The target is an acyl carrier protein from an unclassified Ottowia, with the sequence: MTSPVAHELLRLAQRFFKIDQAAIQPDTPLNAVGDSLDMVDFLADVEAEFGIAISDADLADARSVGDLATVVERLCAEKQAKAGAKVAS

The starting binder is a nanobody (VHH), with the sequence: QVQLVESGGGLVQAGGSLRLSCTASGYTSGIKAMAWYRQAPGKERELVAAILVPWFTNYADSVKGRFTISRDNTKNTVSLQMDSLKPEDTAVYYCNALVKLPGRRRPEEFWGQGTQVTVSS

This is the structural model for those sequences.
């Protein structure tokens, strides 16, 4: 979990849940980081930080912190591709 | 907004079972999580169970192994299966939803009116 997205996600999680960043690993289950209700608020912070929208479908198979980072990376890439698209001459 | 209507409460003998149901209406597409709380007379309202997605659930220690929360998004319904009921489970049970409303950054809470569960010894 060394991508810039993963690093920023860990920083947000550490601040939100007040946990030591070293205690979070890529295979750490999301439900070990916080409860369901706190996770909704945390995901709102993630959406705001990255300028993305995370759907229930995006979360369906995202069990770990690493899985969430992968979802966020994908959504950021899709956003950048859409924003950077330019009609060729 | 979102309206929540609970059902399934009642009187049951200790060791028995009840299934609570809560149906959401209104702006249900914004619902992010649902939960059950309870409040006994003279006590503070406490979280009983919460669900984000089927694999992401939380329970109060006092109900683990006896209660099961589940959610049917096609019917906008959350259920609480309560087994092995004890007199100390007697309380008003409230449905709760966290809803992301359009134009709002933070989810907002919505509450049902509550349903009474009474467990006799």
């Amino acid at each position: 979990m060394t991508s810039p997205v993963a690093h920023e996600l860990l920083r947000l999680a550490q601040r939100f849940f007040k946990i030591d960043q070293a205690a979070i690993q890529p295979d750490t289950p999301l439900n070990a980081v916080g409860d369901s209700l706190d996770m909704v608020d945390f995901l709102a912070d993630v959406e705001a930080e990255f300028g993305i929208a995370i759907s229930d479908a995006d979360l369906a198979d995202a069990r770990s912190v690493g899985d969430l980072a992968t979802v966020v990376e994908r959504l950021c890439a899709e956003k950048q591709a859409k924003a950077g698209a330019k009609v060729a001459s | 907004q979102v309206q929540l209507v609970e059902s399934g409460g009642g009187l049951v003998q200790a060791g028995g079972s009840l299934r609570l149901s809560c149906t959401a209406s209104g702006y249900t597409s914004g619902i992010k999580a649902m939960a059950w709380y309870r409040q006994a007379p003279g006590k503070e309202r406490e979280l009983v169970a919460a669900i984000l997605v089927p694999w992401f659930t939380n329970y109060a220690d006092s109900v683990k192994g006896r209660f099961t929360i589940s959610r049917d998004n096609t019917k906008n319904t959350v259920s609480l299966q309560m087994d092995s009921l004890k007199p100390e489970d007697t309380a008003v049970y409230y449905c709760n939803a966290l809803v992301k409303l359009p134009g709002r950054r933070r989810p907002e809470e919505f509450w049902g009116q509550g349903t009474q569960v009474t467990v006799s010894s």

The site centres on the target helix that begins at Ser36. This helix offers a hydrophobic patch of Leu37, Met39 and Val40, followed by acidic Asp41, Asp45 and Glu47. The nanobody's CDR2 sits around target Ser36 and reaches Leu30 and Arg63, its framework rests against Leu37, and its CDR3 lies along the acidic stretch. Residues are numbered sequentially along each chain, not by an antibody scheme.

All structures and binding effects here come from computation, not measurement. Each variant is built on and compared with the reference, the best design so far, which is initially the starting nanobody.

L98K/R106Y is predicted to bind more tightly. In CDR3, Leu98 lies against target Leu37 and Val40; Lys98 keeps the Leu37 contact and adds a salt bridge to Asp41. Binder position 106 gives up its salt bridge to target Asp45, but the tyrosine hydrogen-bonds to that residue and also rests on Asp41 and Ala44. Lysine plausibly suits a border between greasy and acidic surface, though either change could supply the gain. This variant becomes the reference.

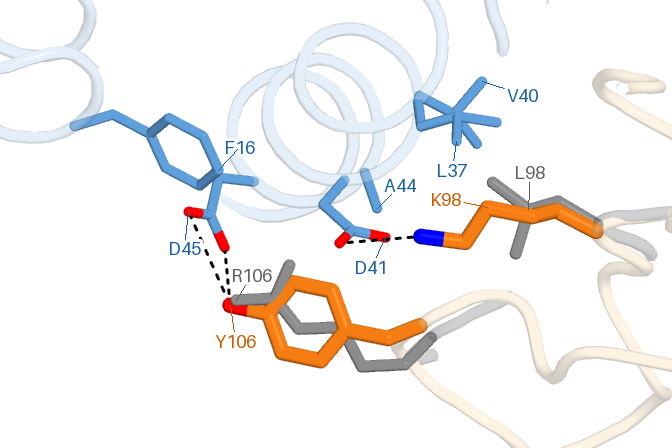
L98K and R106Y, with old side chains in gray, new ones in orange, and target residues including Leu37, Asp41 and Asp45 in blue. These views use one predicted model apiece and draw its polar contacts as dashes; the text follows the consensus of the predictions, so the two can differ.

With L52T/V53A, predicted affinity is lower. Leu52 in CDR2 touches target Ser36 and Met39, whereas the shorter threonine reaches only Ser36, and binder Phe56 loses its backbone hydrogen bond to that serine. Binder Ala53 and Lys32 both engage target Asp56, apparently without making up the loss. The reference stays.

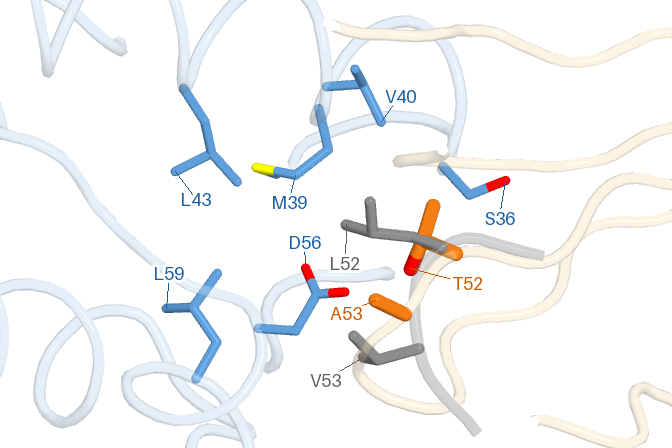
L52T and V53A beside target Ser36, Met39, Asp56 and Leu59.

I51P/L52F/W55P is predicted to be severely damaging. Binder Phe52 extends its reach to target Val40 and Leu43. However, Trp55 in CDR2 covers target Leu30, Ala62 and Arg63 and hydrogen-bonds to the backbone of Leu59 and Ala60, and proline retains only the Arg63 contact. The new prolines may also strain CDR2. None of these changes is kept.

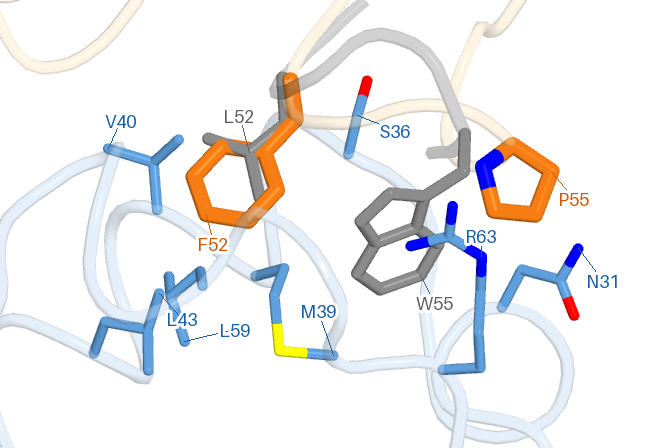
L52F and W55P with target Met39, Val40, Leu43 and Arg63.

Predicted binding is much weaker for I51P/T57S. Binder Ile51 and Thr57 only graze target Ser36, and their replacements make no steady contact. Other contacts rearrange: binder Phe56 loses its backbone hydrogen bond to target Ser36, and binder Lys98 leaves target Leu37. This suggests an indirect effect, perhaps because proline, lacking a backbone NH, disturbs the strand leading into the loop. The variant is dropped.

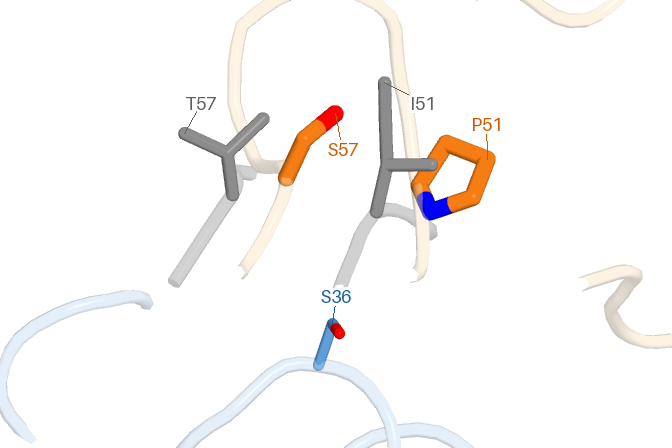
I51P and T57S near target Ser36.

K32F/W55L/P107W is predicted to diminish binding greatly. In the reference, binder Lys32 and Pro107 both touch target Val40, while binder Trp55 spans target Leu30, Ala62 and Arg63. The variant cannot be placed reliably on the target, so crowding near Val40 and loss of the indole remain untested explanations. The reference is unchanged.

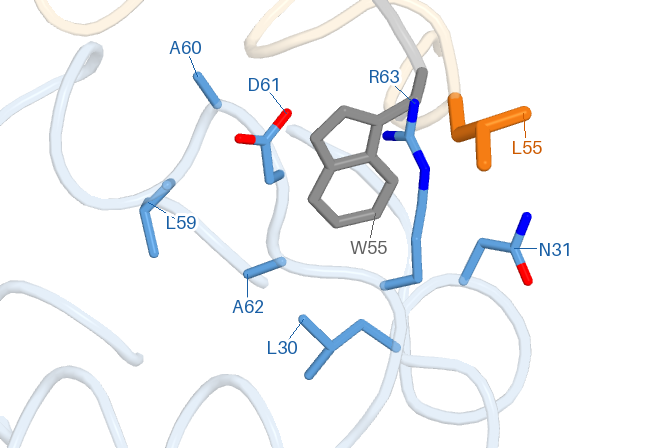
W55L with target Leu30, Ala60, Ala62 and Arg63.

I51R/L52M/F56Y is predicted to bind more weakly. Binder Arg51 stays at the margin, and Met52 adds a contact with target Val40. Binder Tyr56 keeps the ring's packing and hydrogen-bonds to the backbone of target Leu30 and Gly34, but the backbone bond to Ser36 disappears. Binder Tyr106 also leaves target Asp41. These mixed shifts do not clearly explain the result, and the changes are discarded.

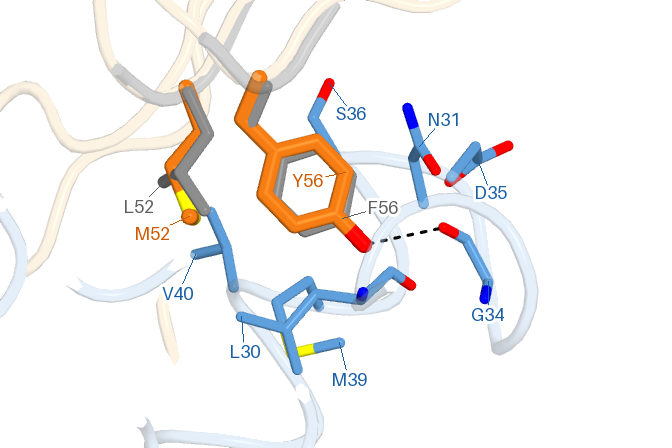
F56Y and L52M among target Leu30, Gly34, Ser36, Met39 and Val40.

T28H/K32Y/F56N is predicted to boost binding. Binder Asn56 gives up most of the ring's packing but hydrogen-bonds to target Ser36 through both backbone and side chain. In CDR1, position 28 remains out of steady contact, while position 32 trades target Val40 for a backbone hydrogen bond to target Asp56. Binder Tyr27 also bonds to that aspartate, and binder Ile31 settles on target Val40 and Leu43. A better-seated CDR1 may outweigh the losses, which include the hold of binder Tyr106 on target Asp41 and Asp45. This is the new reference.

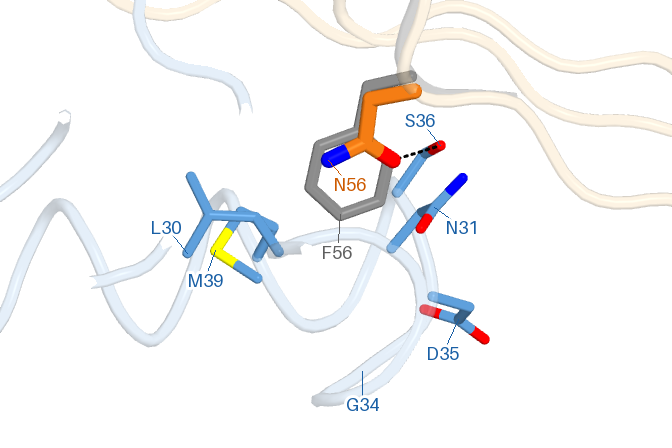
F56N beside target Asn31, Asp35, Ser36 and Met39.

For G30A/L52P/W55F, predicted affinity is far lower. In the reference, binder Gly30 forms a backbone-to-backbone hydrogen bond with target Asp56, and binder Leu52 and Trp55 cover target Met39 and Leu30, respectively. No dependable model of the new complex emerges, so the contacts cannot single out a cause. The reference holds.

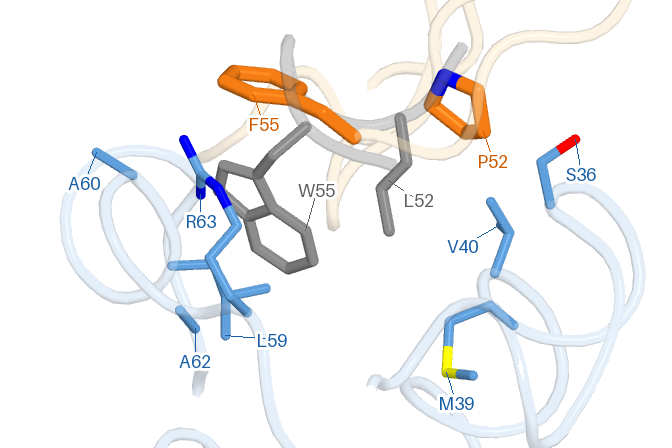
W55F and L52P with target Ser36, Met39, Ala62 and Arg63.

A33I/L52F/N58D is predicted to be highly damaging. Binder Ala33 sits against target Leu37, binder Leu52 against target Ser36 and Met39, and binder Asn58 hydrogen-bonds to Ser36 while touching target Asp35. An aspartate there could repel Asp35, and the larger hydrophobic residues may not fit, but the variant's placement is too uncertain to tell. It is set aside.

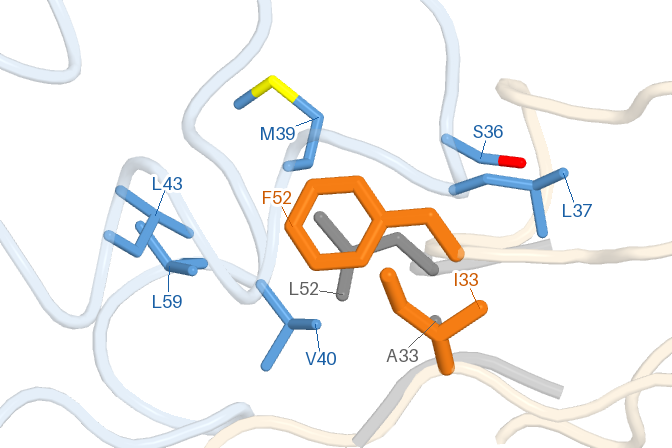
L52F and A33I near target Ser36, Leu37, Met39 and Val40.

Predicted binding is stronger with Y32N/N56F. Binder Asn32 only brushes target Val40 and Asp56, and the bonds to that aspartate from binder positions 27, 32 and 71 lapse. The restored binder Phe56 spreads over target Leu30, Asn31, Gly34, Asp35, Ser36 and Met39, keeping the backbone hydrogen bond to Ser36. Its broader packing is a plausible source of the gain, although the changes are not separated. Both enter the reference.

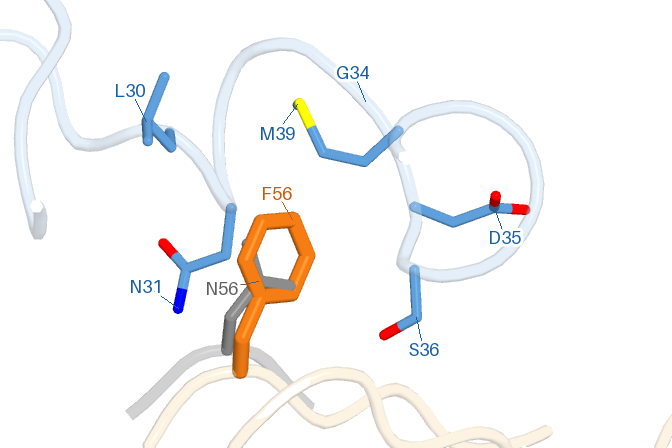
N56F with target Leu30, Asn31, Gly34, Asp35, Ser36 and Met39.

L52K/K98R is predicted to bind far more weakly. Binder position 52 abandons target Ser36 and Met39 for a salt bridge with target Asp56. Binder Arg98 still pairs with target Asp41 but no longer lies on Leu37, and binder Arg105 loses its bridge to target Asp45. Charge pairing seems a poor substitute for close packing here, and neither change is retained.

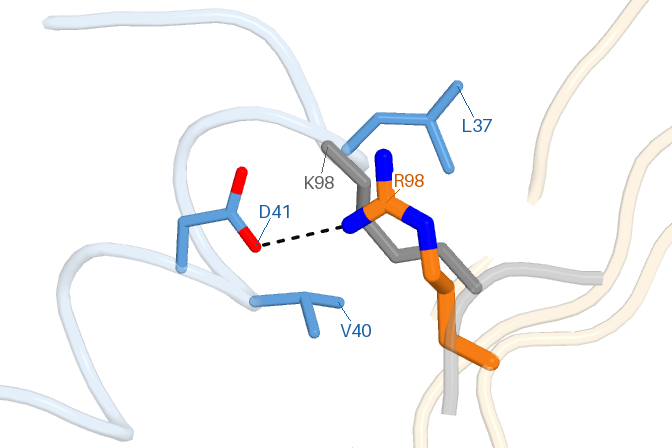
K98R beside target Leu37, Val40 and Asp41.

I31S/K98L is predicted to diminish binding sharply. Binder Ile31 lies across target Val40, Leu43 and Glu47; serine replaces this with a backbone hydrogen bond to target Ile54. Binder Leu98 keeps target Leu37 but cannot pair with Asp41, and the bridge from binder Arg105 to target Asp45 also goes. Lost hydrophobic cover and lost charge pairing may both contribute. The reference stands.

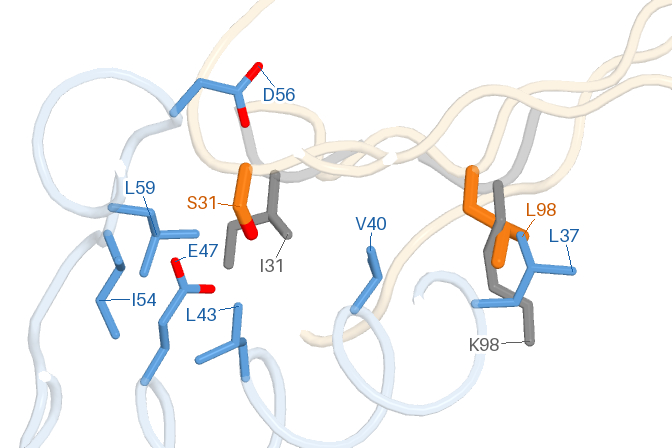
I31S and K98L with target Leu37, Val40, Leu43, Glu47 and Ile54.

With N32D/V53L/F56T, predicted affinity is much lower. Binder Thr56 preserves the backbone bond to target Ser36 but uncovers Leu30, Gly34, Asp35 and Met39. Binder positions 32 and 53 have little contact before or after. Losing the ring probably costs something, yet asparagine at 56 appeared in an improved variant, so context matters, perhaps including the added negative charge near an acidic target. The variant is not kept.

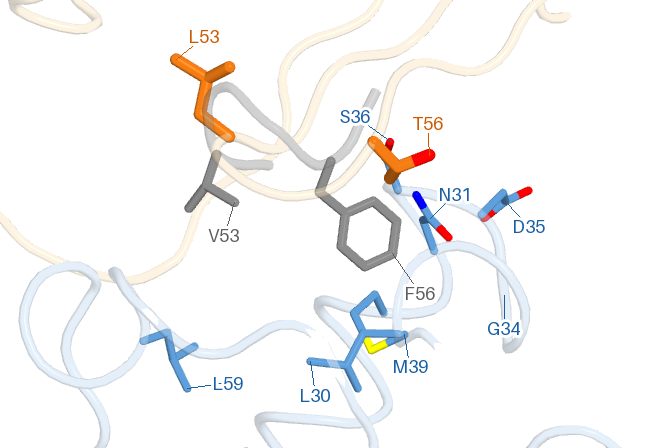
F56T and V53L near target Leu30, Asn31, Ser36, Met39 and Leu59.

G30R/F56S/K100R is predicted to be strongly damaging. Binder Arg30 gains a salt bridge to target Glu47, and binder Arg100 preserves the one that lysine makes there. Binder Ser56 hydrogen-bonds to target Ser36 but supplies none of the ring's packing, while binder Arg105 loses target Asp45 and Ala48. The extra charge pair apparently cannot cover these losses, and the reference remains.

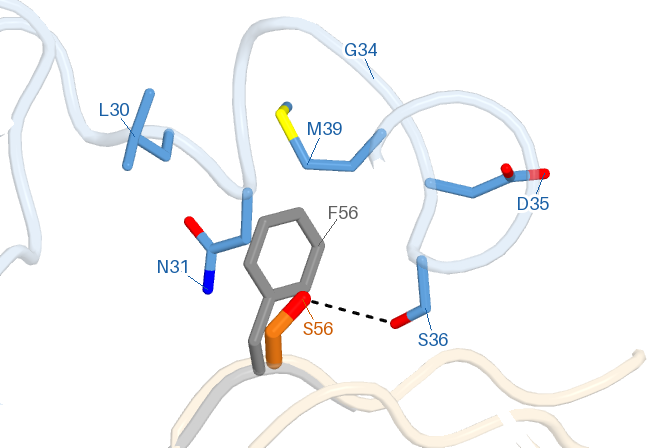
F56S with target Leu30, Asn31, Ser36 and Met39.

Predicted binding is far weaker for L52W/W55Q. Binder Trp52 keeps leucine's contacts, reaches target Leu43 and Leu59, and hydrogen-bonds to target Ser36 and Asp56. Binder Gln55 retains the bond to the backbone of target Ala60 but no longer covers Leu30, Ala62 or Arg63. This suggests that the broad face of Trp55 matters beyond its hydrogen bond, although bulk at 52 may also hurt. Both changes are dropped.

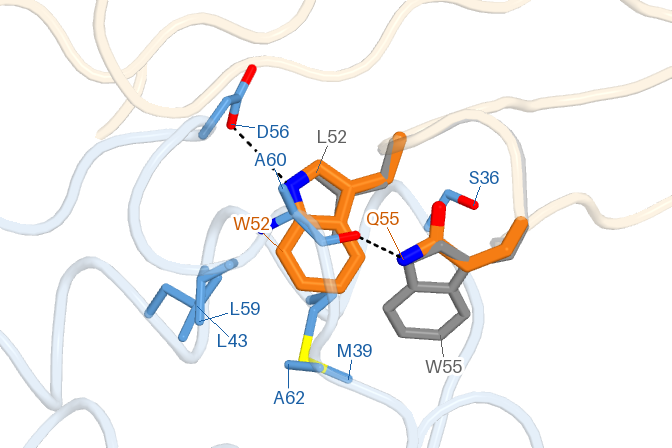
L52W and W55Q among target Met39, Leu43, Asp56, Leu59 and Ala60.

W55E/K98S is predicted to bind much more weakly. Binder Glu55 forms a salt bridge with target Arg63 but lets go of Leu30, Ala60 and Ala62. Binder Ser98 scarcely reaches target Leu37 and Val40 and has no bridge to Asp41. Both substitutions leave hydrophobic surface less covered, a likely reason for the decline. The reference is retained.

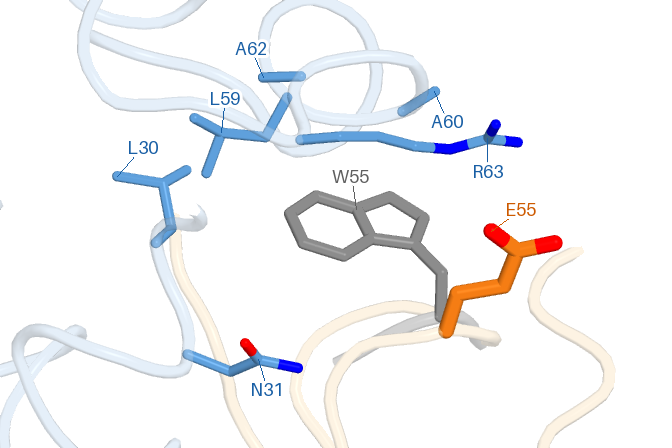
W55E beside target Leu30, Ala60, Ala62 and Arg63.

For I31A/A33M/T57H, predicted affinity is far lower. Binder Ala31 exchanges isoleucine's packing for a backbone bond to target Ile54, and binder His57 stays peripheral. Binder Met33 extends from target Ser36 onto Leu37 and Val40, while binder Ala50 and Lys98 lose Leu37. The methionine may therefore displace its neighbours as it adds contacts. These changes are not carried forward.

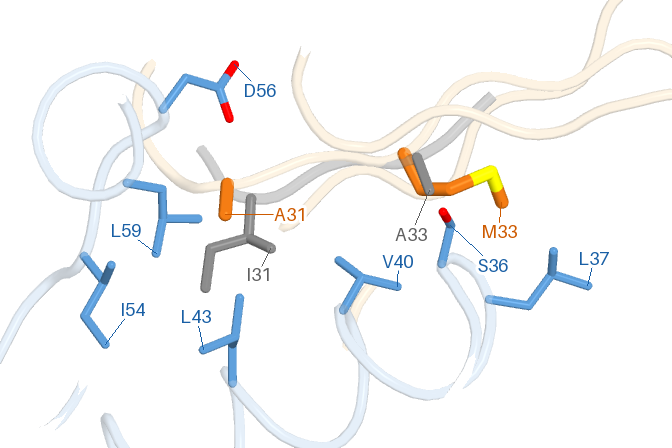
I31A and A33M with target Ser36, Leu37, Val40, Leu43 and Ile54.

The best design overall is the reference established by Y32N/N56F. It differs from the start by T28H/K32N/L98K/R106Y, has a confidently modelled interface, and is predicted to bind far more tightly than the starting nanobody.

Its sequence is: QVQLVESGGGLVQAGGSLRLSCTASGYHSGINAMAWYRQAPGKERELVAAILVPWFTNYADSVKGRFTISRDNTKNTVSLQMDSLKPEDTAVYYCNAKVKLPGRRYPEEFWGQGTQVTVSS

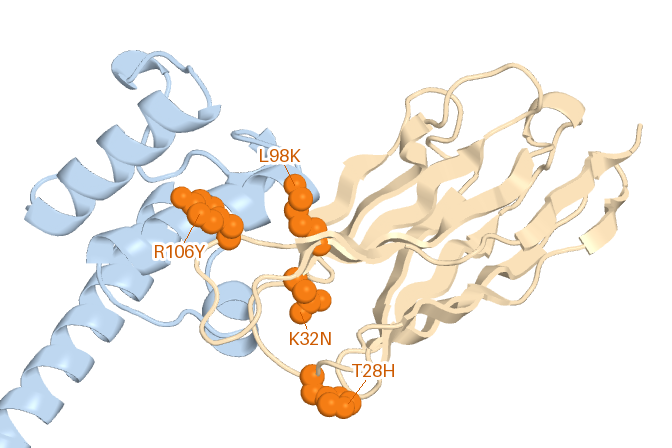
The whole final complex, with the target in pale blue, the binder in pale orange, and side chains that differ from the start as orange spheres.

The predictions favor a binder that covers this target's hydrophobic surface and places positive charge along its acidic edge. In CDR2, that means leucine at 52 against target Met39, tryptophan at 55 across target Leu30, Ala62 and Arg63, and preferably phenylalanine at 56, although asparagine can serve in one context. Target Ser36 takes hydrogen bonds from binder Asn58 and the backbone at 56. Binder Ile31 covers target Val40 and Leu43, while binder Ala35, Leu47 and Ala50 surround target Leu37. In CDR3, Lys98, Lys100 and Arg105 pair with target Asp41, Glu47 and Asp45, respectively, and binder Pro107 rests on the same helix.

The predictions disfavor prolines at binder positions 51, 52 and 55, smaller side chains at 31, 55 or 98, extra bulk at 33, and replacing Leu52, even when new contacts appear. Because every variant combines changes, these preferences are inferences from recurring patterns. The most consistent lesson is that a new salt bridge or hydrogen bond seldom compensates for lost packing in the predicted complex.